The starting design is a helical minibinder of 78 residues that rests its first and fourth helices against bacterial thioredoxin.

Target sequence: MIQELDTNGFDQLDKSGSMMVEFYSKVCGPCKMLAFVLRDIDKAKPDFPIYTIDFDENKELKERLGVKGFPIMLFLKDGEEVNRITGLQQKPAIVKAIDEIL

Starting binder sequence: NELARAFADVMRDSPLFRRLERRLREAAARGEDLRETMRRFLRENASKLDSDQREAFEFLLGSGVPIDAEFVEDMFAQ

On binder helix 1, Leu3, Ala6 and Phe7 gather around target Met33, Leu3 also meets target Phe36, and Val10 lies against target Gly29. Binder Glu2 and Asp9 form salt bridges with target Arg39 and Lys32, respectively. On helix 4, Asp52 touches target Pro30, Glu55 hydrogen-bonds to the backbone of target Leu88, and Phe59 covers target Met33, Val37 and Leu88 through Gln90.

All structures and binding effects here are computed predictions, not measurements. Each mutant is built from and compared with the reference, the best binder up to that point.

Replacing phenylalanine 7 with valine and aspartate 9 with arginine weakens predicted binding. No reliable pose emerges, but valine may fall short of target Met33, and arginine puts a positive charge where an acid paired with target Lys32.

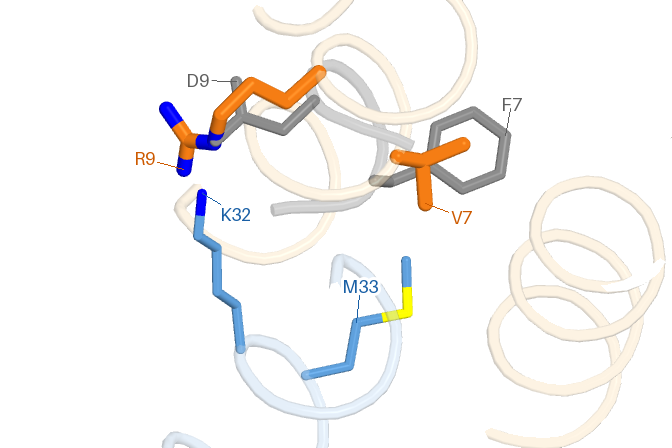
Phenylalanine 7 to valine and aspartate 9 to arginine near target Lys32 and Met33, with old side chains gray, new ones orange and target residues blue. In every panel, a dashed line is a polar contact in that particular model; the text follows the consensus of the predictions, so the two can differ.

The net result of aspartate 9 to glutamate with valine 65 to glutamate is improved predicted binding. Glu9 lies against target Lys32 without the salt bridge, while loop position 65 stays clear of the target. Binder Asp52 gains a hydrogen bond to the backbone of target Gly29, which may help, though neither replacement can be credited alone. This mutant becomes the reference.

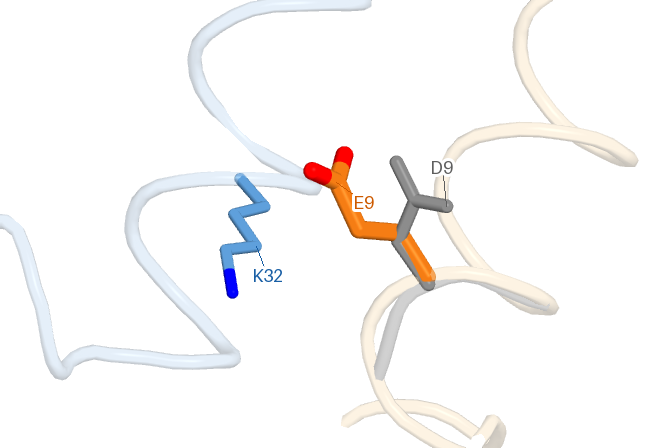
Aspartate 9 to glutamate beside target Lys32, with the old binder overlaid on the new pose.

With glutamate 2 to aspartate, leucine 3 to tyrosine and alanine 56 to glycine, the modelled association seems to deteriorate. The mutant cannot be placed with confidence. It may disturb Glu2's salt bridges to target Arg39 and Lys43, Leu3's fit against target Phe36, or Ala56's against target Met33.

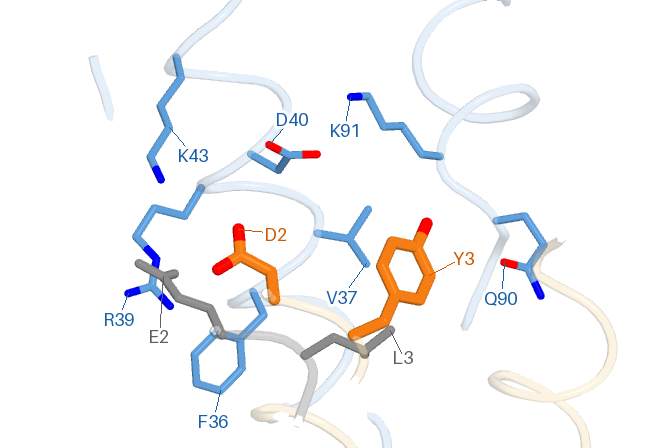
Glutamate 2 to aspartate and leucine 3 to tyrosine near target Phe36, Arg39 and Lys43.

In the phenylalanine 59 to isoleucine mutant, predicted binding is stronger than in the reference. Ile59 keeps target Met33, Val37, Leu88 and Gln90 as neighbours, giving up target Gln89 and a backbone hydrogen bond to Gln90. The pose shifts, letting binder Phe7 return to target Met33 and Glu9 form a salt bridge with target Lys32. The smaller, branched side chain perhaps lets helix 1 settle better. Ile59 is carried forward.

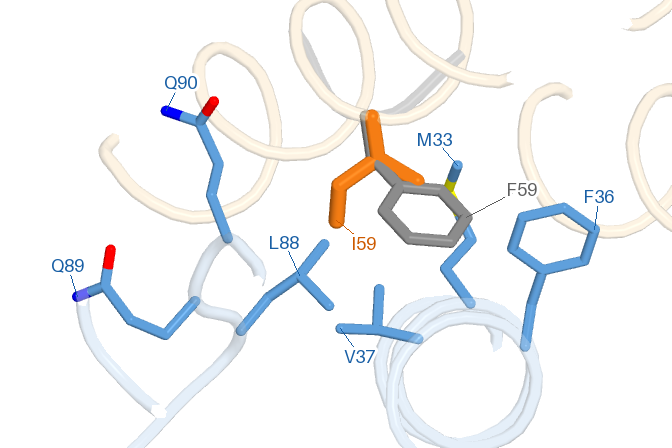
Phenylalanine 59 to isoleucine among target Met33, Val37, Leu88 and Gln90, with the old binder overlaid on the new pose.

The mutant combining phenylalanine 7 to tyrosine, aspartate 52 to serine and glutamate 58 to glutamine is expected to associate less readily than the reference. Tyr7 and Gln58 keep their partners, but Ser52 only grazes target Pro30 and Leu88. Losing Asp52's hydrogen bond to the Leu88 backbone is a plausible cause.

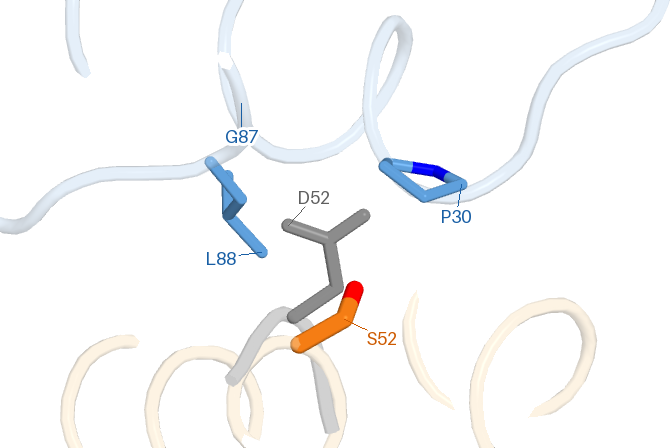
Aspartate 52 to serine near target Pro30, Gly87 and Leu88.

With glutamate 2 to arginine and leucine 3 to serine, computed affinity sinks far below that of the reference. Glu2 only brushed target Arg39, and Arg2 finds no lasting partner. Ser3 still meets target Phe36 but offers the ring little nonpolar surface. Poorer packing and charge repulsion could both contribute.

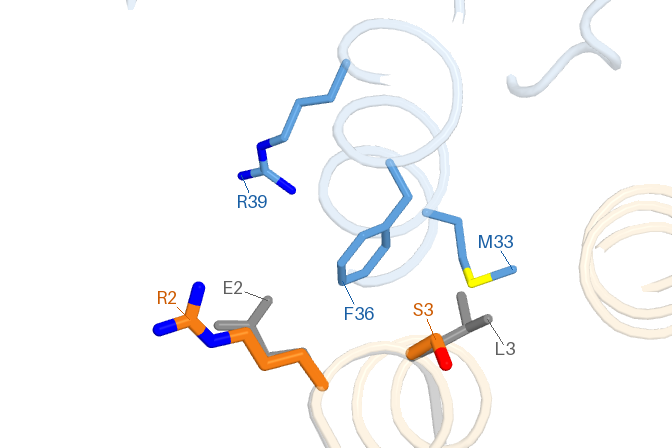
Leucine 3 to serine and glutamate 2 to arginine near target Met33, Phe36 and Arg39.

Changing alanine 6 to tyrosine and serine 63 to valine greatly weakens predicted binding, leaving no trustworthy pose. Ala6 sat against target Lys32 and Met33, and Ser63 against target Phe36, so extra bulk at either site may crowd the interface.

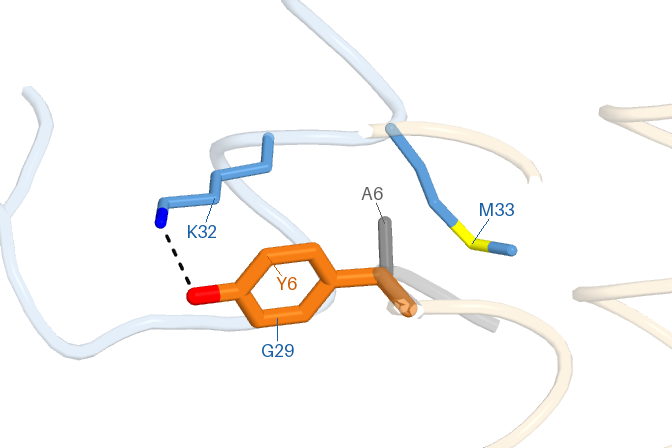
Alanine 6 to tyrosine near target Gly29, Lys32 and Met33.

For alanine 6 to glutamate, glutamate 55 to leucine and glutamate 58 to lysine, the prediction is much poorer binding. Glu6 gains a salt bridge to target Arg39, but Leu55 loses the hydrogen bond to target Gln90, and binder Asp52 loses its bond to target Leu88. A new salt bridge does not guarantee a better interface.

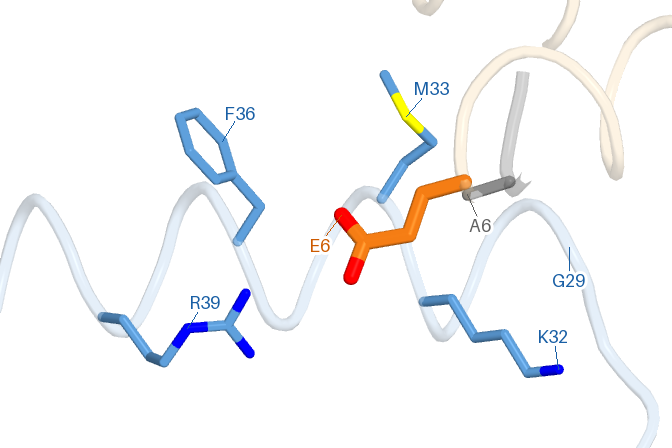
Alanine 6 to glutamate near target Lys32, Met33 and Arg39.

With glutamate 9 to tyrosine, the modelled association seems to deteriorate sharply. Tyr9 leans on target Cys28 and Gly29 instead of pairing with target Lys32, and binder Phe7 leaves target Met33. Aromatic packing apparently cannot stand in for the charge pair.

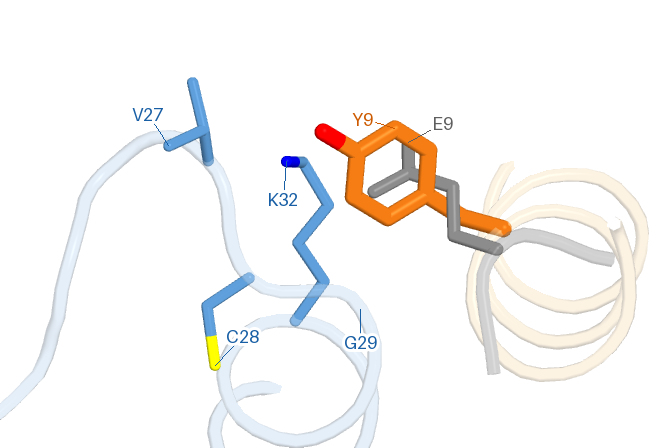
Glutamate 9 to tyrosine near target Cys28, Gly29 and Lys32.

In the valine 10 to tyrosine mutant, predicted binding is far weaker than in the reference. Val10 nestles among target Gly29, Pro30 and Met33, probably leaving no room for a ring, although the mutant yields no dependable structure to confirm this.

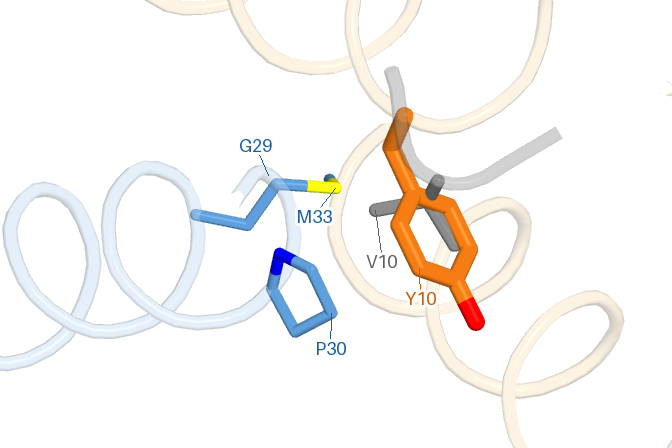
Valine 10 to tyrosine near target Gly29, Pro30 and Met33.

The mutant with glutamate 9 to aspartate, glutamate 58 to alanine and isoleucine 59 to phenylalanine is expected to associate much less readily. Asp9 keeps the salt bridge, but Ala58 hardly reaches target Gln90. Although Phe59 recovers its old contacts, binder Val10 withdraws from target Pro30 and Met33, and binder Asp52 loses its hydrogen bond to target Leu88.

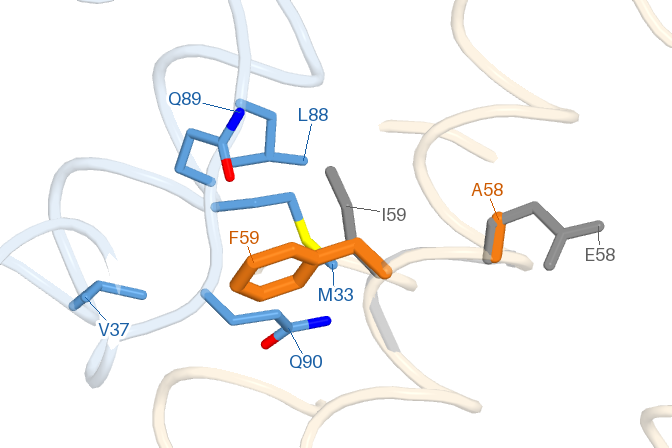
Isoleucine 59 to phenylalanine and glutamate 58 to alanine near target Met33, Leu88 and Gln90, with the old binder overlaid.

With leucine 3 to valine, glutamate 58 to tyrosine and isoleucine 59 to phenylalanine, computed affinity falls far below that of the reference. Val3 lets go of target Phe36, and Tyr58 of target Gln90. The pose also shifts, breaking the salt bridge between binder Glu9 and target Lys32.

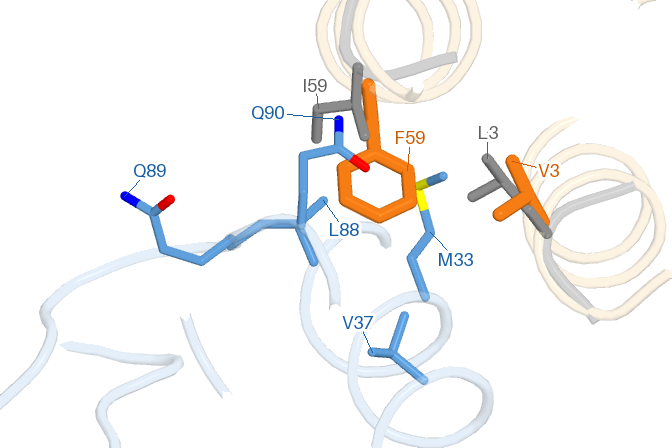
Isoleucine 59 to phenylalanine and leucine 3 to valine with target Met33, Val37 and Gln90, and the old binder overlaid.

Changing glutamate 58 to glutamine and isoleucine 59 to phenylalanine weakens predicted binding. Gln58 loses target Gln90, while binder Phe7 and Val10 both lose target Met33. Each return to Phe59 coincides with lost helix 1 contacts, suggesting that the ring hinders the two helices from seating together.

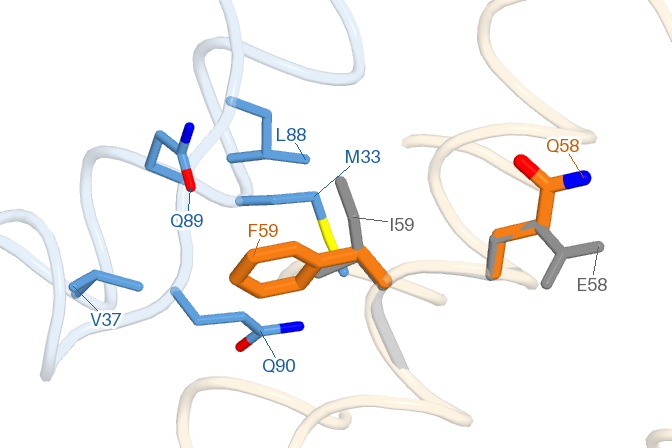
Isoleucine 59 to phenylalanine and glutamate 58 to glutamine near target Met33, Leu88 and Gln90, with the old binder overlaid.

The result of alanine 6 to glutamate alone is much poorer predicted binding. Glu6 touches target Lys32 and Met33 just as alanine did, so the contacts do not explain the drop.

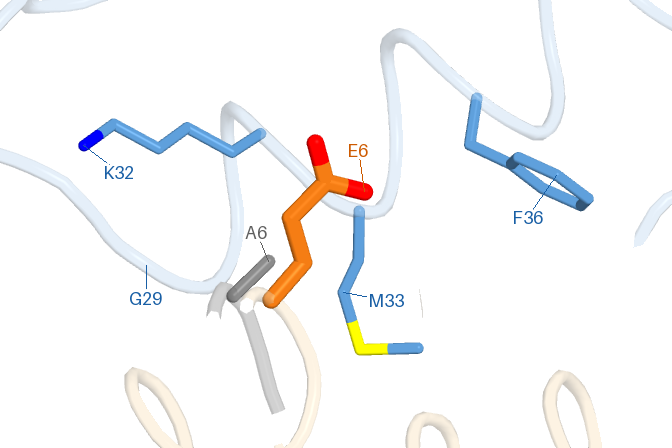
Alanine 6 to glutamate near target Gly29, Lys32, Met33 and Phe36.

With alanine 6 to aspartate and glutamate 58 to lysine, the modelled association seems to hold. Asp6 touches target Lys32 but not Met33, and Lys58 stays on target Gln90. The shorter acid may be easier to accommodate than glutamate, though Lys58 could be compensating. The reference is unchanged.

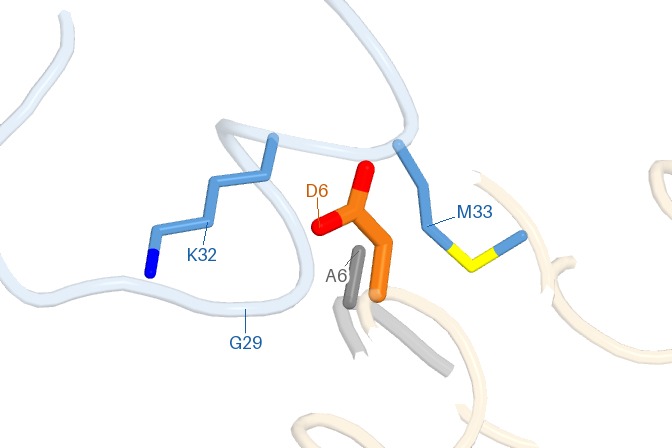
Alanine 6 to aspartate near target Gly29, Lys32 and Met33.

In the mutant changing binder glutamate 32 to aspartate and glutamate 55 to asparagine, predicted binding is far stronger than in the reference. Binder Asp32 lies in a loop with no lasting target contact. Asn55 keeps the hydrogen bond to target Gln90 and adds one to the backbone of target Leu88, making it the likelier contributor. Its amide can both donate and accept hydrogen bonds, which should suit this target loop. Both replacements are kept.

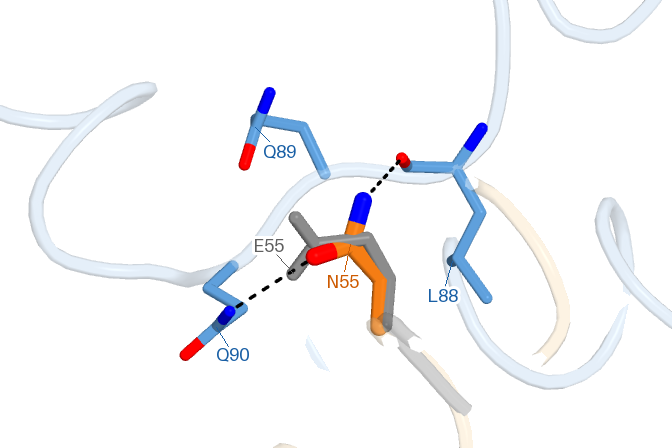
Glutamate 55 to asparagine beside target Leu88, Gln89 and Gln90.

The mutant with alanine 8 to glycine, alanine 56 to glycine and leucine 61 to valine is expected to associate more readily than the reference. Binder positions 8 and 61 do not engage the target, and Gly56 only skims target Met33 and Leu88. Binder Leu3 now reaches target Met33, hinting at a closer fit, but the contacts do not identify which replacement is responsible. All three join the reference.

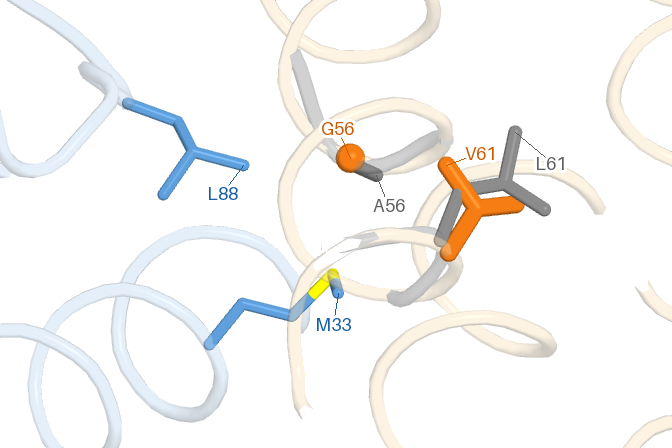
Alanine 56 to glycine and leucine 61 to valine with target Met33 and Leu88.

With asparagine 55 to aspartate, computed affinity sinks below that of the reference. Asp55 still bonds to target Gln90 but loses the hydrogen bond to the Leu88 backbone, and binder Leu3 slips off target Met33. Since the two side chains are similar in size, the added charge or the missing amide donor is probably responsible.

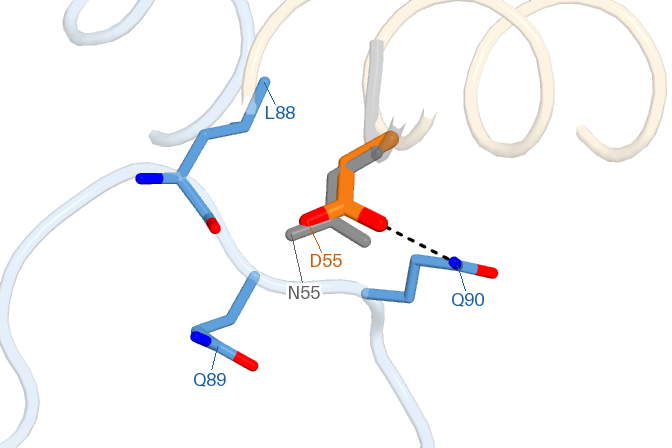
Asparagine 55 to aspartate beside target Leu88, Gln89 and Gln90.

The best design overall carries Gly8, Glu9, Asp32, Asn55, Gly56, Ile59, Val61 and Glu65. It is predicted to bind far better than the start, with a confidently modelled interface.

Final binder sequence: NELARAFGEVMRDSPLFRRLERRLREAAARGDDLRETMRRFLRENASKLDSDQRNGFEILVGSGEPIDAEFVEDMFAQ

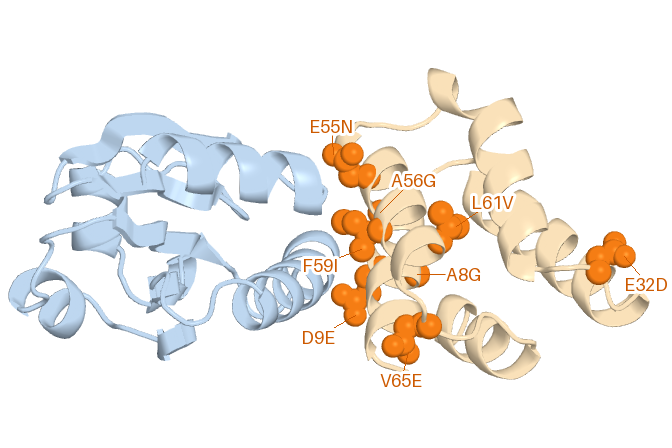
The final complex, with the target pale blue, the binder pale orange and side chains that differ from the start as orange spheres.

The predictions favor a binder that surrounds target Met33 and its neighbours with well-fitted nonpolar side chains: leucine at 3, phenylalanine at 7, valine at 10 and isoleucine at 59. Around this core, they favor an acid at 9 for target Lys32, aspartate at 52 for the backbone of target Leu88, and asparagine at 55 to link that backbone with target Gln90, against which binder Glu58 also rests.

They disfavor tyrosine at 9 or 10, phenylalanine at 59, glutamate at 6 and aspartate at 55. Less certainly, because the evidence comes from combined replacements, they also argue against a bulky residue at 6, a positive charge at 9, and shorter side chains at 3 or 52.